Interviewer: What surface of the target, Cytokine-like protein 1 from Percomorphaceae, does this antibody Fv cover?

Designer: A mostly helical face where hydrophobic side chains lie among charged ones.

Interviewer: Here is the target sequence: MSILKQLLLLLSVVPMALSYPFFPPTCYSKALSMAQELTQMAADLKIGYETGHCMAHMPELYLDIHNACVMYKMRDYISLVEDLRRRRCGYTREVRKLEVTLRQLFIVMGEKCHGDLVFTVYDCAALERPNNRY

And the starting design: VH: QVQLQQSGPRLVRPSQTLSLTCAISGDSEGLELQSVSWIRQSPSRGLEWLGRTSVIKELGNKYAVSVESRITVNPDTSRNQFTLQLNSVTPEDTALYYCARGDDSLLNISLLVYWGQGTLVTVSS VL: QSALTQPASVSGSPGQSITISCTGTSSNIGRYNQVHWYQQHPDKAPKVLLYEVSKRLSGVSSRFSGSKSGNTASLTISGLQAEDQADYHCQSKASKSRLVFGGGTKLTVL

How should we read the results?

Designer: Every structure, and every gain, loss or lack of change, is a computational estimate rather than a measurement. Numbering is sequential along each chain. Binder residues carry VH or VL, and all others are the target's. Each trial is compared with the parent sequence, the best design so far.

Interviewer: What happens with VH Ser105→Gln and VH Ile109→Tyr, both in CDR-H3?

Designer: The pair scores far below the start. VH Ile109 rests against target Ile107 and Glu111, while VH Ser105 only grazes Glu82 and Arg103. The variant cannot be placed reliably. Tyrosine may be too bulky, but neither mutation is isolated.

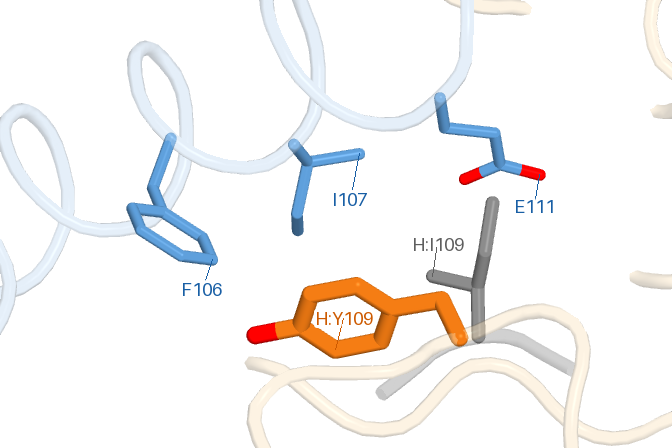
VH Ile109→Tyr is shown with the old side chain gray, the new one orange, and target Phe106, Ile107 and Glu111 blue. Only one of the repeated predictions is pictured each time, with dashes for its possible hydrogen bonds; some don't hold up in repeat predictions, and the text doesn't count them.

Interviewer: And VH Leu33→Ile in CDR-H1 with VH Leu106→Ile in CDR-H3?

Designer: The modelled interface improves, and this becomes the parent sequence. VH Ile33 keeps leucine's contacts with target Arg103 and Gln104 and adds Ile107. VH Leu106 brushes Arg75, whereas its replacement has no consistent partner. This trial cannot tell us which mutation helps.

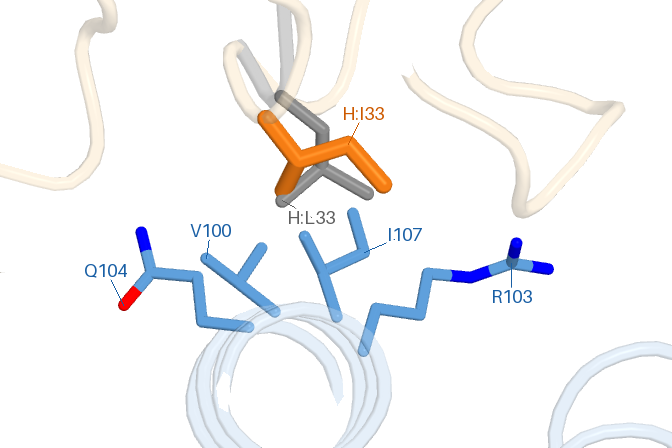
VH Leu33→Ile is shown beside target Val100, Arg103, Gln104 and Ile107.

Interviewer: What about VH Asp104→Arg with VH Ile109→Glu, in CDR-H3?

Designer: That is a far poorer predicted binder. In the parent sequence, VH Asp104 makes a backbone hydrogen bond with target Arg103. Glutamate in place of VH Ile109 would bring negative charge near Glu111, so repulsion is plausible, but there is no dependable binding geometry to inspect, and either mutation could be responsible.

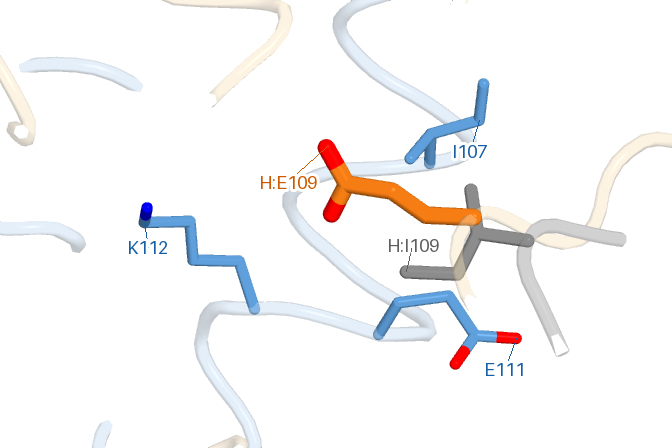
VH Ile109→Glu appears with target Ile107, Glu111 and Lys112.

Interviewer: Suppose VH Ile33→Leu restores the original residue?

Designer: It scores above the parent sequence and is kept. Leucine holds target Arg103 and Gln104 but gives up Ile107. Elsewhere, VH Gly60 gains a backbone hydrogen bond with His114, and VH Leu59 replaces VH Glu58 against Cys27. Only VH Leu106→Ile now differs from the start, so it earns the credit for the gain so far, though its contacts don't explain why.

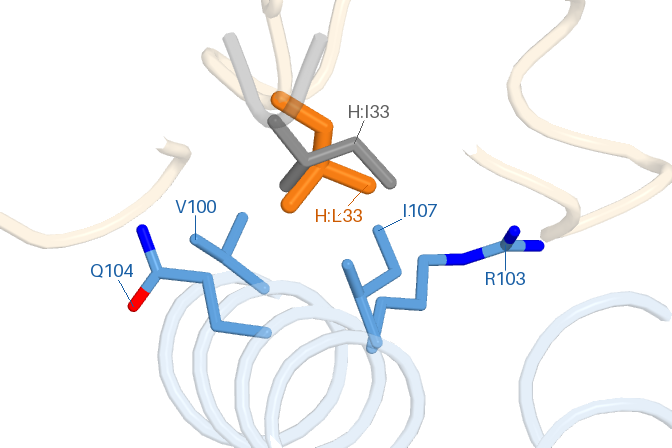
VH Ile33→Leu is drawn with target Val100, Arg103, Gln104 and Ile107.

Interviewer: How does VL Lys93→Arg fare, in CDR-L3?

Designer: It is predicted to bind far more weakly. Lysine donates a hydrogen bond to the backbone of target Gly110, and with arginine the binder's position becomes uncertain. The charge is unchanged, so arginine's broader tip may be a poor fit.

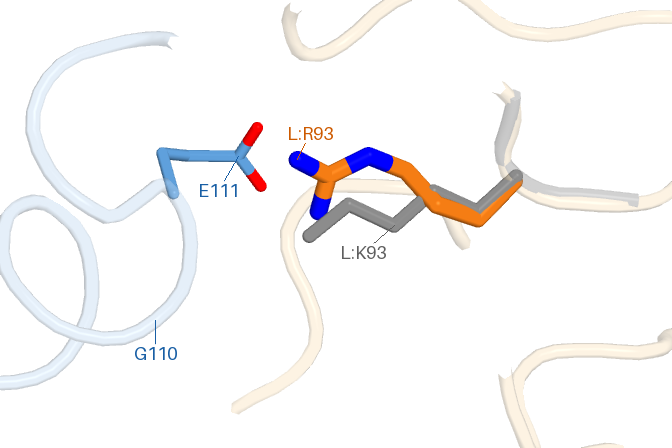
VL Lys93→Arg is overlaid on the earlier design's pose, near target Gly110 and Glu111.

Interviewer: And VH Glu32→Tyr in CDR-H1 together with VH Asp104→Ser?

Designer: They score far below the parent sequence. Beforehand, VH Glu32 just reaches target Gln104, and VH Asp104 has its backbone bond with Arg103. No trustworthy arrangement emerges afterwards, so contacts cannot explain the loss.

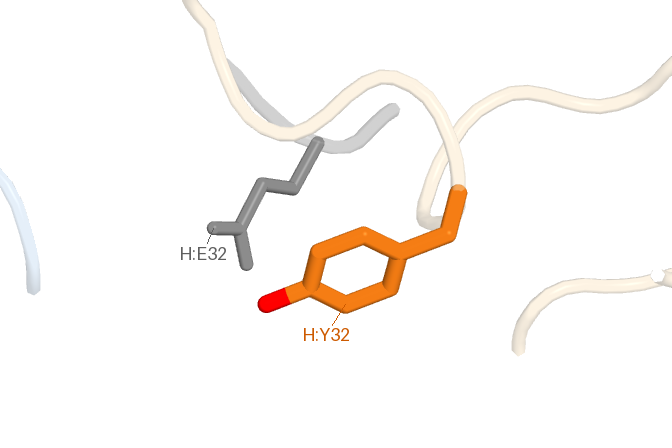
VH Glu32→Tyr is overlaid on the earlier design's pose, with no target residue close enough to draw.

Interviewer: What comes of VH Gly30→Phe in CDR-H1 with VH Gly102→Asn in CDR-H3?

Designer: This design is predicted to bind more tightly, and both mutations carry forward. VH Gly30 offers only a backbone hydrogen bond with target Arg96. Phenylalanine lies against Arg85, Arg96, Glu99, Val100 and Arg103, taking over contacts from VH Leu31. Its ring probably suits the valine and the carbon stems of those charged side chains. Nearby, VH Glu29 gains contact with Arg85 and a backbone bond with Arg96, and VH Glu32 forms a salt bridge with Arg96. Neither VH Gly102 nor its replacement contacts the target consistently, though an indirect contribution remains possible.

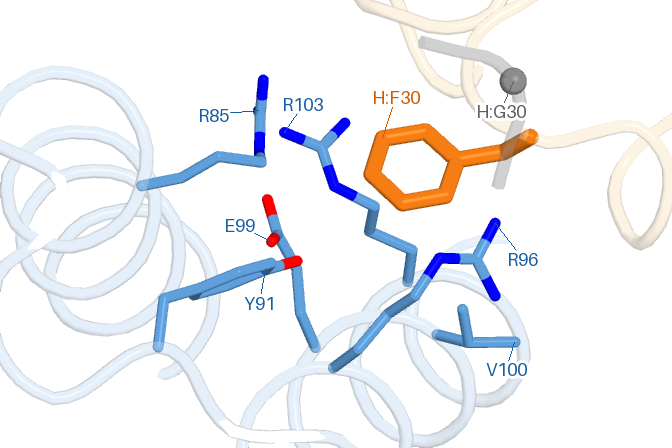
VH Gly30→Phe is shown among target Arg85, Arg96, Glu99, Val100 and Arg103.

Interviewer: What does VH Ile109→Lys do alone?

Designer: It gives a far poorer predicted binder. Isoleucine's contacts with target Ile107 and Glu111 give way to an unreliable model, even though lysine could complement the glutamate's charge. Along with the tyrosine and glutamate trials, this suggests a need for a compact hydrophobic side chain.

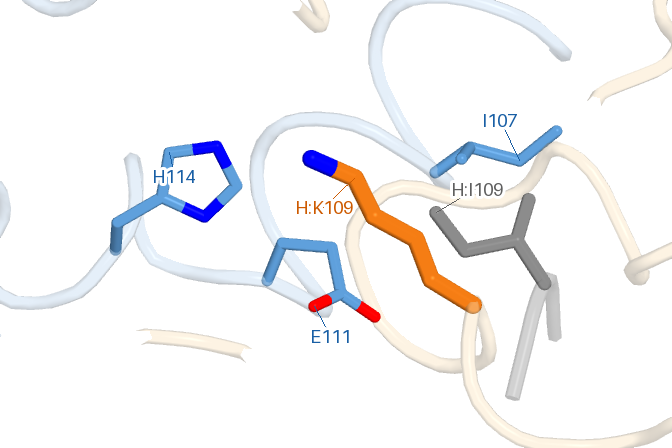
VH Ile109→Lys is overlaid on the earlier design's pose, beside target Ile107, Glu111 and His114.

Interviewer: And VH Leu107→Val, in CDR-H3?

Designer: The modelled interface deteriorates. Both side chains meet target Arg103, Phe106 and Ile107, although a salt bridge between VH Glu29 and Arg85 disappears elsewhere. The shorter valine may fill the space less well, but the local contacts don't show it.

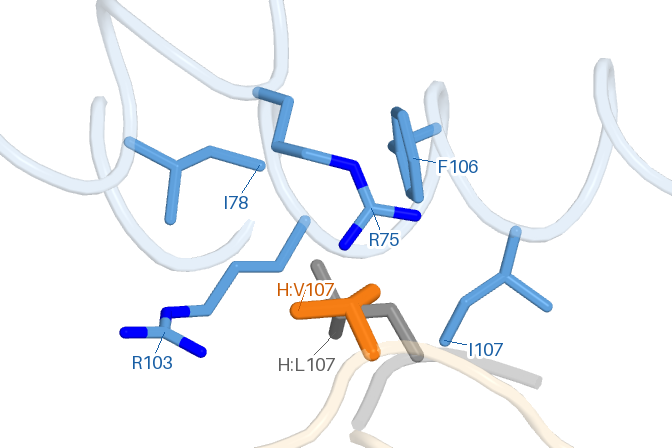
VH Leu107→Val appears with target Arg75, Ile78, Arg103, Phe106 and Ile107.

Interviewer: What about VH Phe30→Gly with VH Ser105→Gly?

Designer: The pair scores far below the parent sequence. The ring's broad contact shrinks to a backbone bond with target Arg96, and VH Glu32 loses its salt bridge. VH Ser105 skims Arg75 and Arg103, and its replacement only Arg103. New contacts from VH Leu31 and VH Leu107 apparently don't compensate.

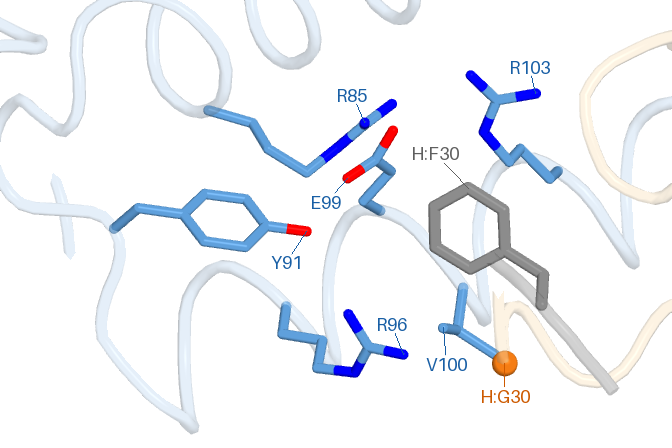
VH Phe30→Gly is drawn among target Arg85, Arg96, Glu99, Val100 and Arg103.

Interviewer: And VH Phe30→Gly by itself?

Designer: It is predicted to bind more weakly. Glycine makes no lasting contact, and VH Glu29 loses its packing against target Arg85 and its backbone bond with Arg96. Since VH Asn102 remains, this isolates a benefit from phenylalanine. The larger drop in the previous trial suggests that VH Ser105→Gly adds a cost, perhaps by loosening its loop.

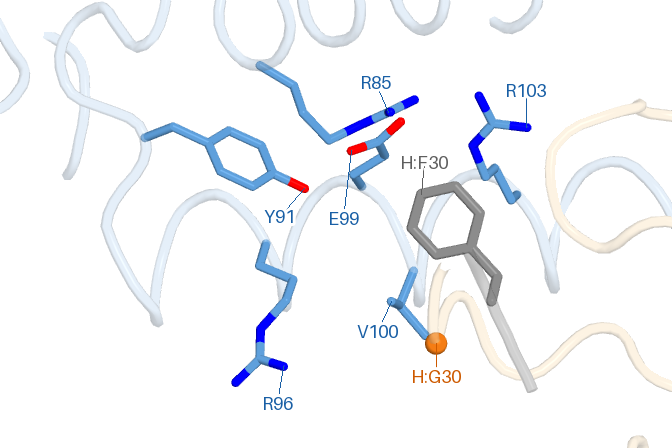
VH Phe30→Gly is shown with target Arg85, Tyr91, Arg96, Glu99, Val100 and Arg103.

Interviewer: How about VH Phe30→Thr with the CDR-H2 mutation VH Leu59→His?

Designer: The modelled interface deteriorates sharply. Threonine only brushes target Arg96 and Val100. Histidine keeps leucine's Glu111 contact and backbone bond with His114, but trades Val108 for Cys27, Cys113 and packing against His114. The binder shifts, gaining a salt bridge from VH Arg52 to Glu111 while losing those to Arg85 and Arg96. Removing phenylalanine probably contributes, and histidine's own effect is unclear.

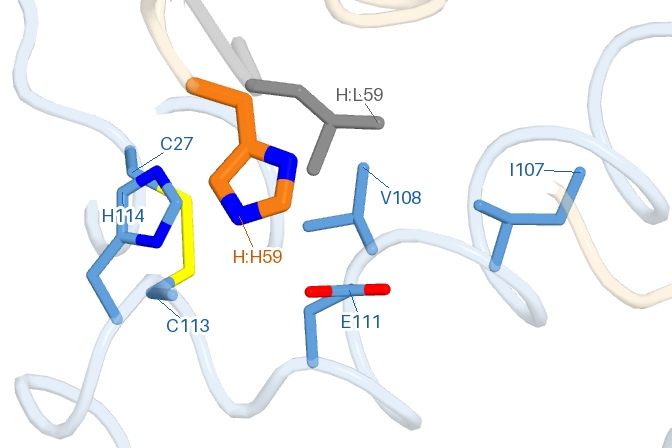
VH Leu59→His appears beside target Cys27, Val108, Glu111, Cys113 and His114.

Interviewer: What happens with VH Glu32→Tyr alone?

Designer: It is a far poorer predicted binder. In this parent sequence, the glutamate forms a salt bridge with target Arg96, touches Val100 and makes a backbone bond with Gln104. Tyrosine merely grazes Val100 and Gln104, and VH Glu29 loses its hold on Arg85. The charge pairing may steady the whole loop.

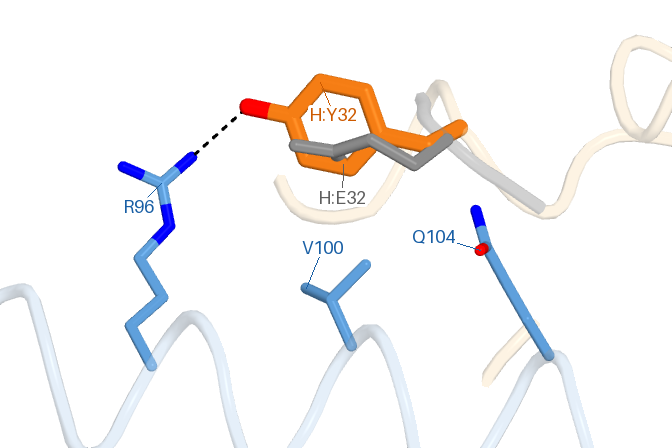
VH Glu32→Tyr is drawn with target Arg96, Val100 and Gln104.

Interviewer: And VH Phe30→Lys with VH Leu59→Val?

Designer: That design is predicted to bind far more weakly. Lysine replaces the ring's packing with positive charge near target Arg85 and Arg103, which probably repel it. Valine retains Val108 and the backbone bond with His114 but loses Glu111. Both mutations may contribute.

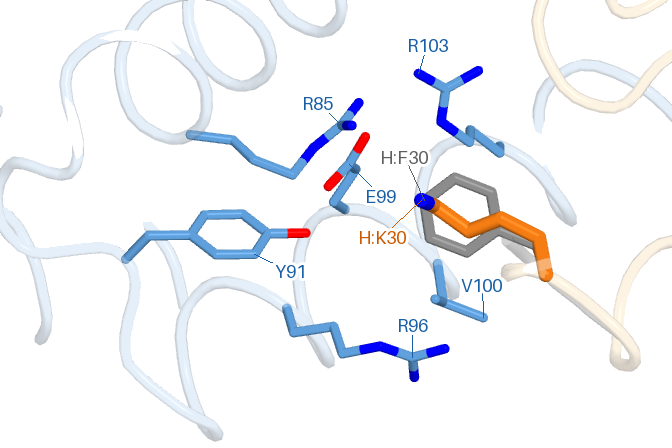
VH Phe30→Lys is shown among target Arg85, Arg96, Glu99, Val100 and Arg103.

Interviewer: What about VH Leu33→Phe?

Designer: It scores below the parent sequence. Leucine now meets target Arg103, Gln104 and Ile107. Phenylalanine adds Val100, but VH Phe30 loses Arg103, so the rings may compete for room. As with isoleucine here, reaching more residues need not mean a better fit.

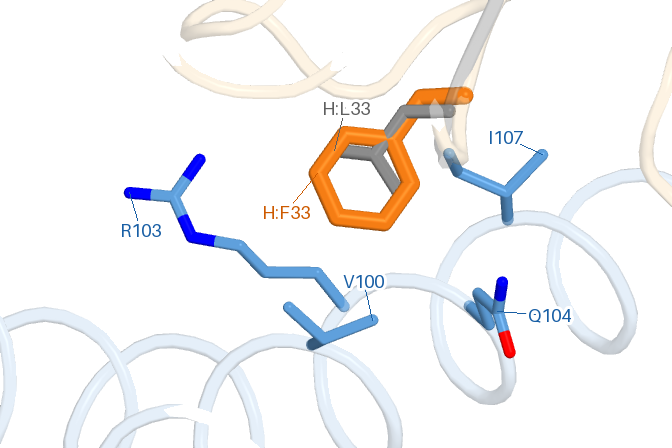
VH Leu33→Phe appears with target Val100, Arg103, Gln104 and Ile107.

Interviewer: Which design comes out best overall?

Designer: The one carrying VH Gly30→Phe, VH Gly102→Asn and VH Leu106→Ile. It scores far above the start, and its interface is predicted with confidence.

Its sequence is: VH: QVQLQQSGPRLVRPSQTLSLTCAISGDSEFLELQSVSWIRQSPSRGLEWLGRTSVIKELGNKYAVSVESRITVNPDTSRNQFTLQLNSVTPEDTALYYCARNDDSILNISLLVYWGQGTLVTVSS VL: QSALTQPASVSGSPGQSITISCTGTSSNIGRYNQVHWYQQHPDKAPKVLLYEVSKRLSGVSSRFSGSKSGNTASLTISGLQAEDQADYHCQSKASKSRLVFGGGTKLTVL

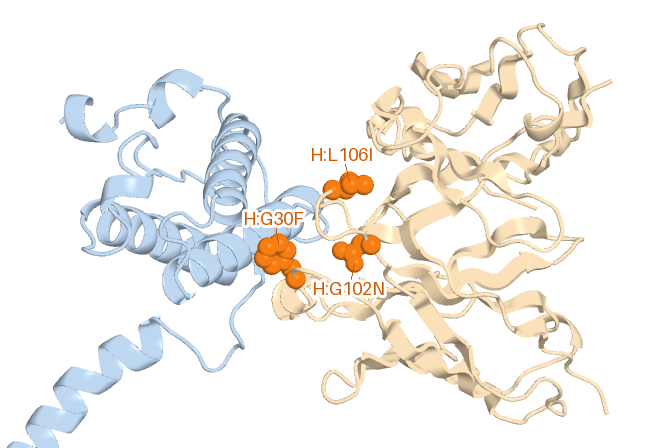
The whole final complex is shown with the target pale blue, the binder pale orange, and side chains that differ from the start as orange spheres.

Interviewer: So what does this target want from a binder?

Designer: In CDR-H1, the predictions favor aromatic VH Phe30 over the patch around target Val100, flanked by acidic VH Glu29 and VH Glu32 pairing with Arg85 and Arg96. Around target Ile107 they favor aliphatic side chains: VH Leu33, VH Leu107 and VH Ile109. VL Lys93 holds Gly110 and Glu111. VH Leu59 and VH Asp104 also carry contacts, though neither is changed alone, and VH Ile106 seems to help indirectly.

The predictions argue against replacing VH Phe30 with something small or positive, swapping VH Glu32 for tyrosine, or putting charge or a ring in place of VH Ile109. Even the conservative VH Leu33→Ile, VH Leu107→Val and VL Lys93→Arg are disfavored, so side-chain shape appears to matter alongside chemistry.